# Editing a minibinder against ribosomal protein uS17

The starting design is an 80-residue minibinder that lays two helices against the small ribosomal subunit protein uS17 from Atribacterota, or possibly one domain of it.

Target sequence: MADRKRFTGEIISNKMDKTVLVRVTRISEHPFYKKKMKKSKKYKAHDEAGICEIGDRVIIEETKPLSKTVRWRVVDVTLKAKVKGGEDIDSTENNA

Starting design: GLSPEDAEELADLREASRDILAAVRAYIRRLSPDEVMMLIRSFRDMLRDLGADWRDDNGVSVPEIDAALRQLARMLAALQ

Structure prediction before any mutation:
Amino acid sequence: MADRKRFTGEIISNKMDKTVLVRVTRISEHPFYKKKMKKSKKYKAHDEAGICEIGDRVIIEETKPLSKTVRWRVVDVTLKAKVKGGEDIDSTENNA
Amino acid sequence: GLSPEDAEELADLREASRDILAAVRAYIRRLSPDEVMMLIRSFRDMLRDLGADWRDDNGVSVPEIDAALRQLARMLAALQ
Repeated sequence: MADRKRFTGEIISNKMDKTVLVRVTRISEHPFYKKKMKKSKKYKAHDEAGICEIGDRVIIEETKPLSKTVRWRVVDVTLKAKVKGGEDIDSTENNA
Repeated sequence: GLSPEDAEELADLREASRDILAAVRAYIRRLSPDEVMMLIRSFRDMLRDLGADWRDDNGVSVPEIDAALRQLARMLAALQ
């Protein structure tokens, strides 16, 4: 039973056609280094629906390679980014 | 140019490299040789993973991580 890995991350680029760049940040816990450290990794993920925007929180899932560098796909958008400097009613429309 | 988030992470990586070496030096008198070796190997693995992730993401190494890894290797050799 091979379960595919899932990560939660933030969209940091959507310039490519149906491919997004996702930053996955983890808190490093080390038995002897007492400071919490963030470490991040950037993943290319397929966005079939084309709905991801920079700043969105998403879940990506490991998949068979779609290209040399795209090995992940977006399976959920868990939080839509808020528009800084102005109000956007995207979240309001989702509540209708 | 690095994004503000990447620049902050780079600064954190530089700080961790220095902090880890200081931590090893601070604990070397308080731990047995086997415990010190385990500490050094664990920190080496941590820094190696952080450096590899950064290099994969940004196409360049973090020189401070490379230098810290060399120092940790020297400390391991001196203990063996």

On helix 1, the binder's D6 forms salt bridges with the target's R23 and K42, while E15 and D19 pair with the target's K35. Binder E9 hydrogen-bonds to target S40. On helix 2, the binder's L39, F43, M46 and L50 cover a patch formed by the target's H30, F32, Y33, M37 and K39. Further along, the binder's D53, D56 and D57 gather around the target's K41.

All structures and outcomes here come from computer prediction, and none has been measured. Each round edits the working design, the best so far, and is compared with it. Edits always refer to binder residues.

## Round 1: D6S, E9G and S42N

With D6S, E9G and S42N, predicted binding is weaker, and the model cannot place the binder reliably. Serine lacks the charge that paired D6 with the target's R23 and K42, and glycine has no side chain to reach target S40. S42N also disturbs a hydrogen-bonding partner of target H30. Any of these could be responsible.

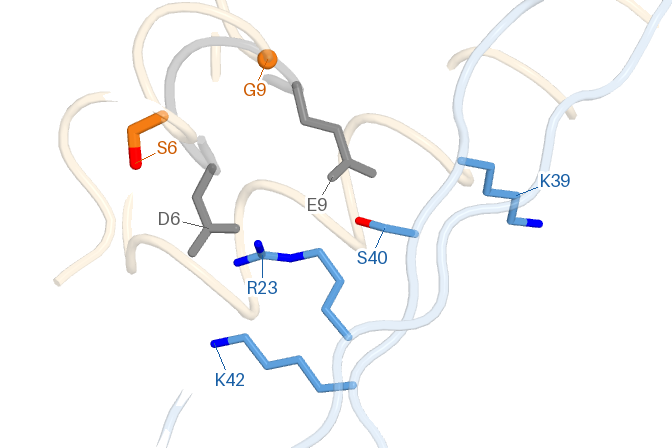
E9G and D6S near the target's R23, K39, S40 and K42, with old side chains gray, new ones orange and target residues blue. Only one of the repeated predictions is pictured each time, with dashes for its possible hydrogen bonds; the text goes by what most predictions agree on, which may be fewer bonds.

## Round 2: F43Y, D56E and D57N

F43Y, D56E and D57N leave predicted binding about the same. Y43 gains a hydrogen bond to the backbone of target F32 but stops packing against target H30. Both E56 and N57 give up salt bridges to target K41, though N57 adds a hydrogen bond to the target's S40 backbone. Gains and losses may cancel, and the starting design stays.

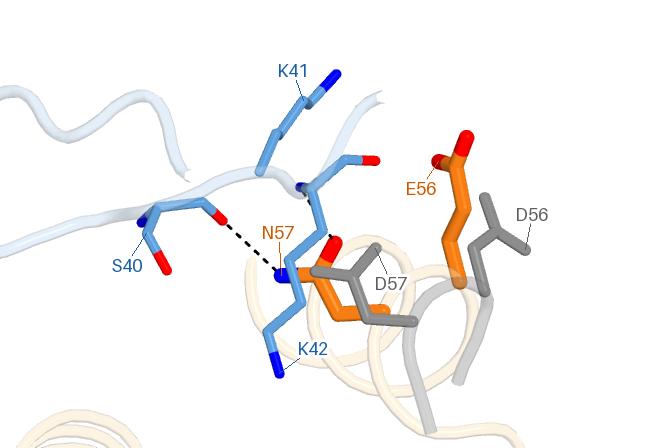
D57N and D56E beside the target's S40, K41 and K42.

## Round 3: A16R and N58H

The pair A16R and N58H underperforms in silico, with no dependable binding position. A16 sat against the target's M37, where a long, positive arginine could be crowded or repelled by nearby lysines. N58 only grazed target K42, making A16R the likelier cause.

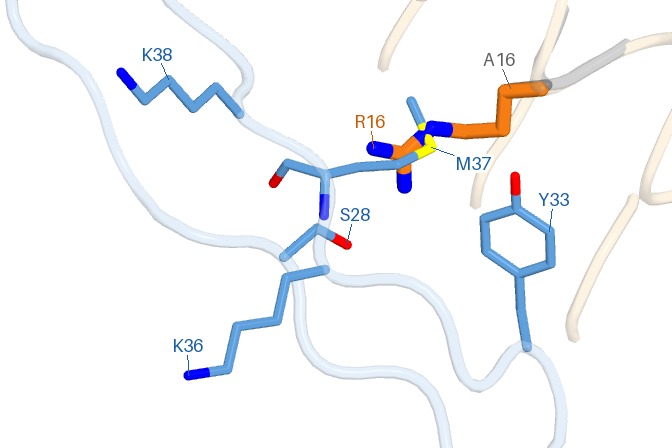
A16R, laid onto the earlier pose, with the target's S28, Y33, K36, M37 and K38.

## Round 4: E9K and F43L

The predicted effect of E9K with F43L is negative, and the complex becomes uncertain. E9K replaces the hydrogen-bond acceptor facing target S40 with a positive charge beside a lysine-rich strand. F43L removes the ring that nestled among the target's H30, F32 and Y33. Both changes are plausibly costly.

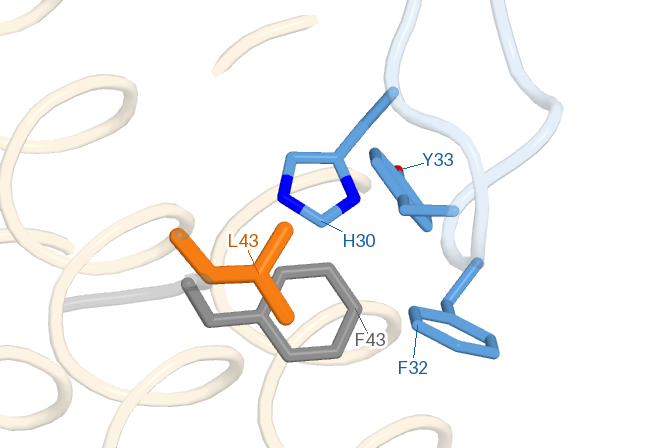
F43L with the target's H30, F32 and Y33.

## Round 5: L39I and D57N

Combining L39I and D57N is predicted to boost binding, and both edits enter the working design. I39 rests on the target's F32, as leucine did. N57 hydrogen-bonds to the backbone of the target's S40 and K42, although the salt bridges from binder positions 56 and 57 to target K41 disappear.

An amide can both donate and accept hydrogen bonds, which may suit an exposed strand edge. Still, D57N was part of the neutral result in round 2, so it cannot take the credit alone.

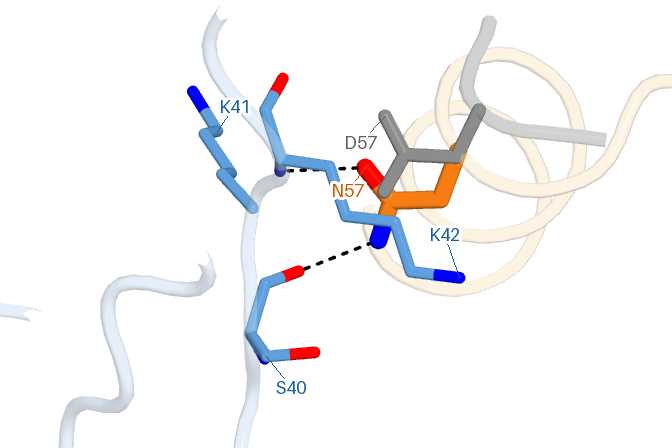
D57N alongside the target's S40, K41 and K42.

## Round 6: I39F and N57G

Predicted binding is much weaker with I39F and N57G, and no reliable pose emerges. Glycine removes the amide that gripped the backbone of the target's S40 and K42, and it may loosen the helix. Phenylalanine could also be too bulky where I39 met target F32.

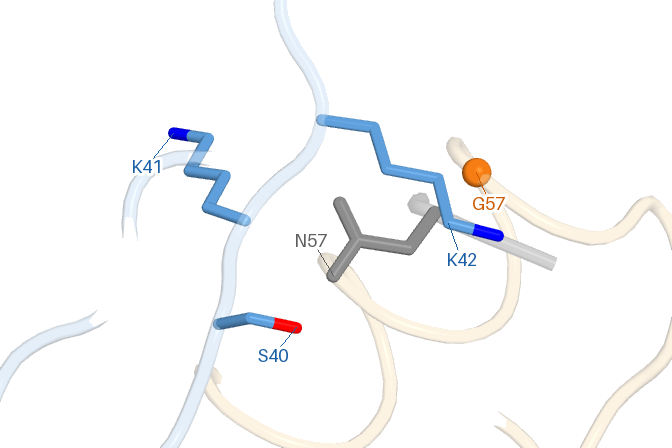
N57G next to the target's S40, K41 and K42.

## Round 7: L50H and D53T

Together, L50H and D53T underperform badly in silico, leaving the binder's placement unresolved. L50 lay against the target's M37 and K39, whose hydrocarbon portions probably suit leucine better than polar histidine. D53 packed against target K41 and, in the working design, formed a salt bridge with target K39, which threonine cannot do.

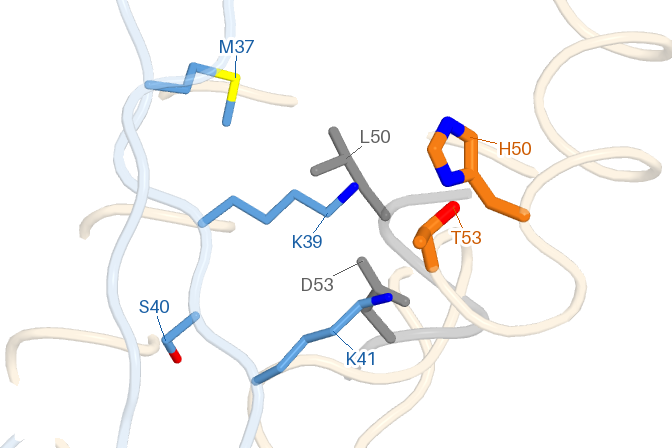
L50H and D53T, laid onto the earlier pose, with the target's M37, K39, S40 and K41.

## Round 8: S3P, Y27E and N57D

S3P, Y27E and N57D are predicted to diminish binding. P3 loses serine's hydrogen bond to the target's R23, and E27 loses a faint touch on target F32. D57 gives up the bond to the target's S40 backbone, while the binder's D56 and D57 both regain salt bridges to target K41. Those restored charge pairs evidently do not offset the other changes.

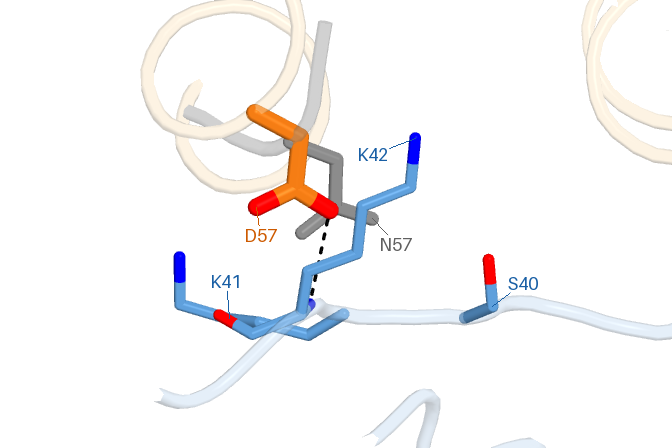
N57D with the target's S40, K41 and K42.

## Round 9: E9D, F43Y and N57D

For E9D, F43Y and N57D, the predicted effect is strongly negative, and the model finds no settled arrangement. Y43 and D57 have each appeared in well-defined complexes, so suspicion falls on E9D. Aspartate keeps the charge but is one carbon shorter, perhaps too short to hydrogen-bond to the target's S40.

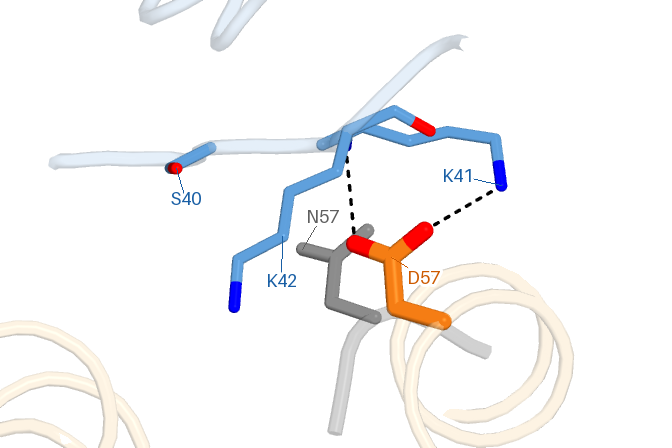
N57D near the target's S40, K41 and K42.

## Round 10: E5K and D6E

Introducing E5K and D6E makes predicted binding much weaker. E6 keeps the salt bridges to the target's R23 and K42, and K5 trades packing against target R23 for a salt bridge with target E10. Binder N57 even gains a backbone hydrogen bond to target K42. These contacts do not explain so large a drop.

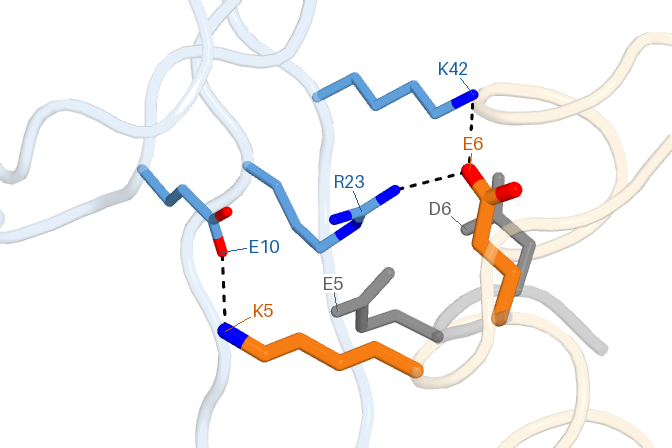
D6E and E5K with the target's E10, R23 and K42.

## Round 11: M38Q and S42N

M38Q with S42N is predicted to diminish binding sharply, and the pose becomes unreliable. M38 only brushed the target's F32, whereas S42 hydrogen-bonded to target H30 through both side chain and backbone. Asparagine may be too large for that geometry. This fits round 1, though S42N has company both times.

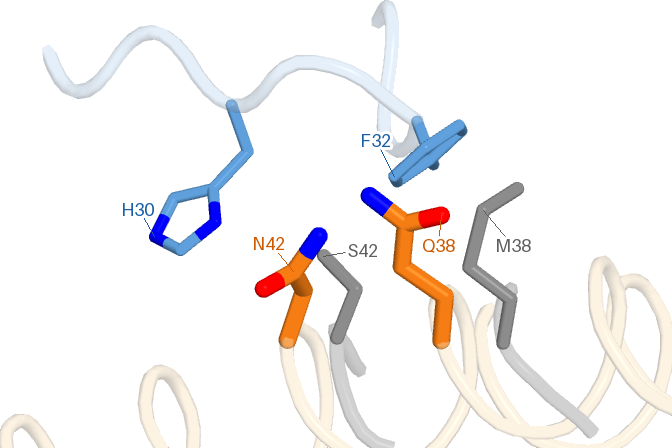
S42N and M38Q beside the target's H30 and F32.

## Round 12: Y27I and N57K

The variant with Y27I and N57K underperforms by a wide margin in silico and has no trustworthy placement. Y27 made only glancing contact with the target's F32. The likelier problem is K57, which replaces the backbone-binding amide with a positive charge next to the target's K41 and K42.

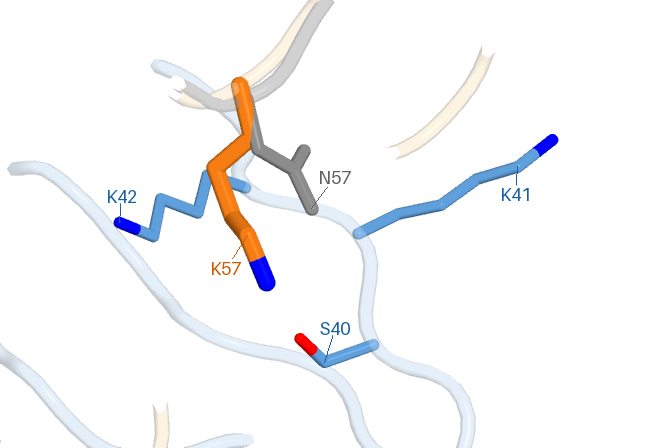
N57K, laid onto the earlier pose, with the target's S40, K41 and K42.

## Round 13: L13F and A52R

With L13F and A52R, predicted binding is much stronger, and the working design takes both. L13 scarcely reached the target's M37, but F13 packs against both M37 and K39 of the target. Binder D12 now meets target M37 too, while binder D53 loses its salt bridge to target K39.

The larger ring probably fills space that leucine left open. R52 makes no lasting contact with the target, though an indirect contribution remains possible.

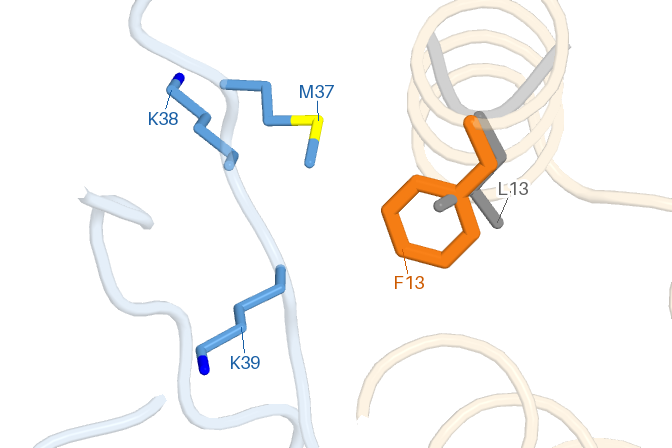
L13F with the target's M37, K38 and K39.

## Round 14: E5A, L31D and R44I

E5A, L31D and R44I have a negative predicted effect. Position 5 skims the target's R23 before and after, and positions 31 and 44 have no steady contact with the target. The contacts offer no explanation, so the cost may lie in the binder's own fold.

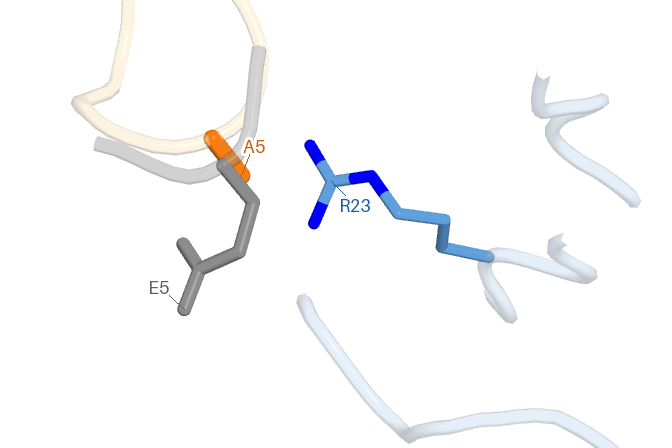
E5A near the target's R23.

## Round 15: D6Y and D19W

Making D6Y and D19W is predicted to diminish binding greatly, and the model no longer settles on a pose. D6 paired with the target's R23 and K42, while D19 paired with target K35 and hydrogen-bonded to target Y33. Bulky, uncharged rings cannot reproduce those salt bridges and may not fit.

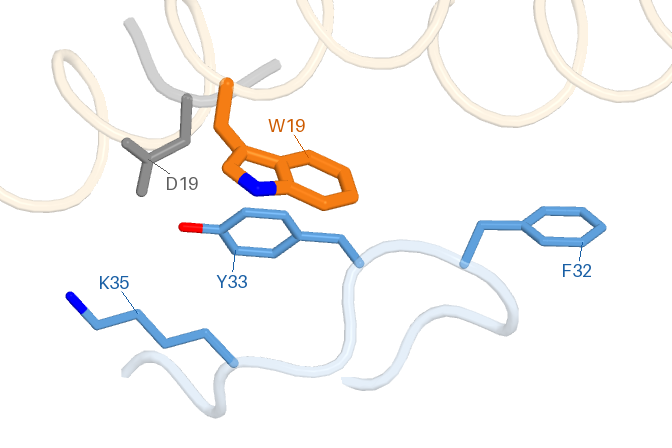
D19W with the target's F32, Y33 and K35.

## Round 16: E9V and M46S

Predicted binding falls steeply with E9V and M46S, and the complex is poorly defined. Valine cannot supply E9's hydrogen bonds to the target's S40, and serine is probably too small to cover target H30 and Y33 as M46 did. Glycine, lysine, aspartate and valine at position 9 have all accompanied losses, suggesting that glutamate's reach and carboxylate both matter.

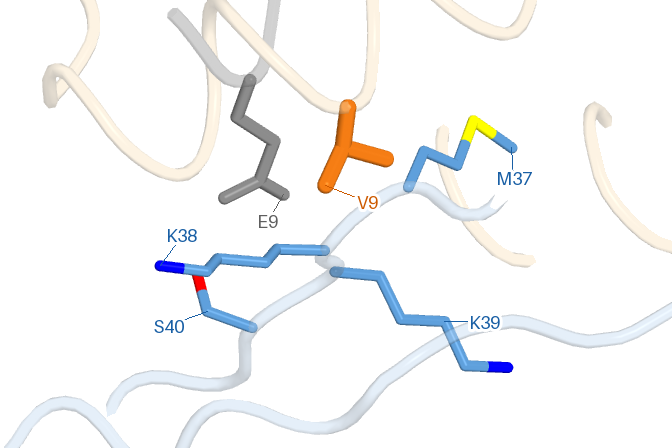
E9V, laid onto the earlier pose, with the target's M37, K38, K39 and S40.

## Round 17: A7L, A23M and W54F

The design carrying A7L, A23M and W54F outperforms the working design in silico and replaces it. M23 makes light contact with the target's F32 and Y33, which alanine did not. Positions 7 and 54 have no steady target contact before or after. Extra cover for the aromatic patch may help, as may changed packing within the binder, but the contacts do not settle it.

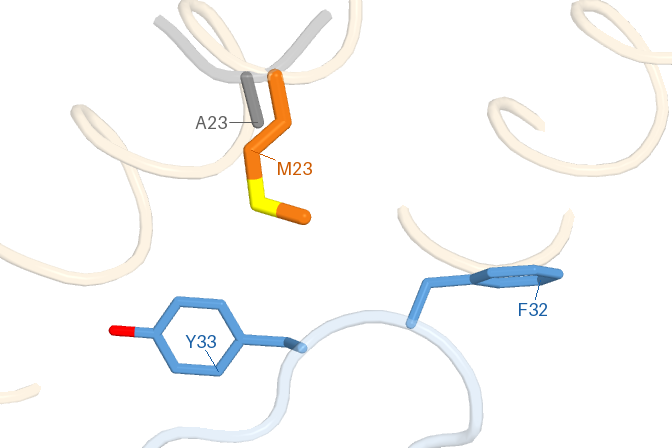
A23M beside the target's F32 and Y33.

## Round 18: E15F and N57K

The predicted effect of E15F and N57K is strongly negative, with no convincing pose, so neither edit is kept. E15F removes a salt bridge to the target's K35. As in round 12, N57K puts a lysine beside the target's K41 and K42, where repulsion is likely.

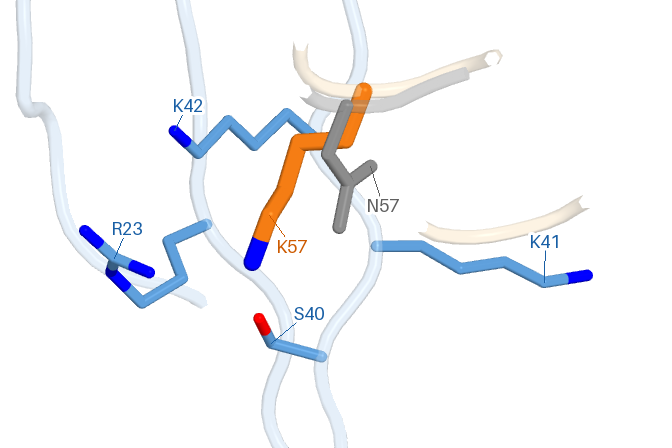
N57K, laid onto the earlier pose, with the target's R23, S40, K41 and K42.

## The final design

The best design overall comes from round 17 and carries A7L, L13F, A23M, L39I, A52R, W54F and D57N. Its interface is confidently modelled, and its predicted binding is much stronger than that of the starting design.

Final design: GLSPEDLEELADFREASRDILAMVRAYIRRLSPDEVMMIIRSFRDMLRDLGRDFRDNNGVSVPEIDAALRQLARMLAALQ

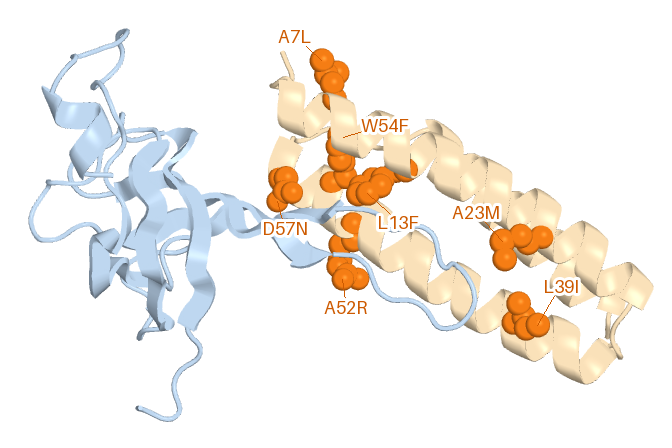
The whole final complex, with the target pale blue, the binder pale orange and side chains that differ from the start as orange spheres.

## What this target wants from a binder

The predictions favor a nonpolar core bordered by precisely placed polar groups, although every edit was tested alongside others. In the core, the binder's I39, F43 and M46 cover the target's H30, F32 and Y33. Next to them, aromatic F13, small A16 and aliphatic L50 surround the target's M37, with F13 and L50 also reaching target K39.

Around the core, the predictions favor acids on helix 1: D6 for the target's R23 and K42, E15 and D19 for the target's K35, and a full-length glutamate at position 9 for the target's S40. Helix 2 appears best served by a small serine at 42 facing target H30 and an asparagine at 57 bonding to the target's strand backbone.

The results argue against positive charges at binder positions 9, 16 and 57, aromatic rings in place of the helix 1 acids, and smaller or more polar residues at 46 and 50. Even swaps between aspartate and glutamate at positions 6 and 9 deserve caution, since both accompany large predicted losses.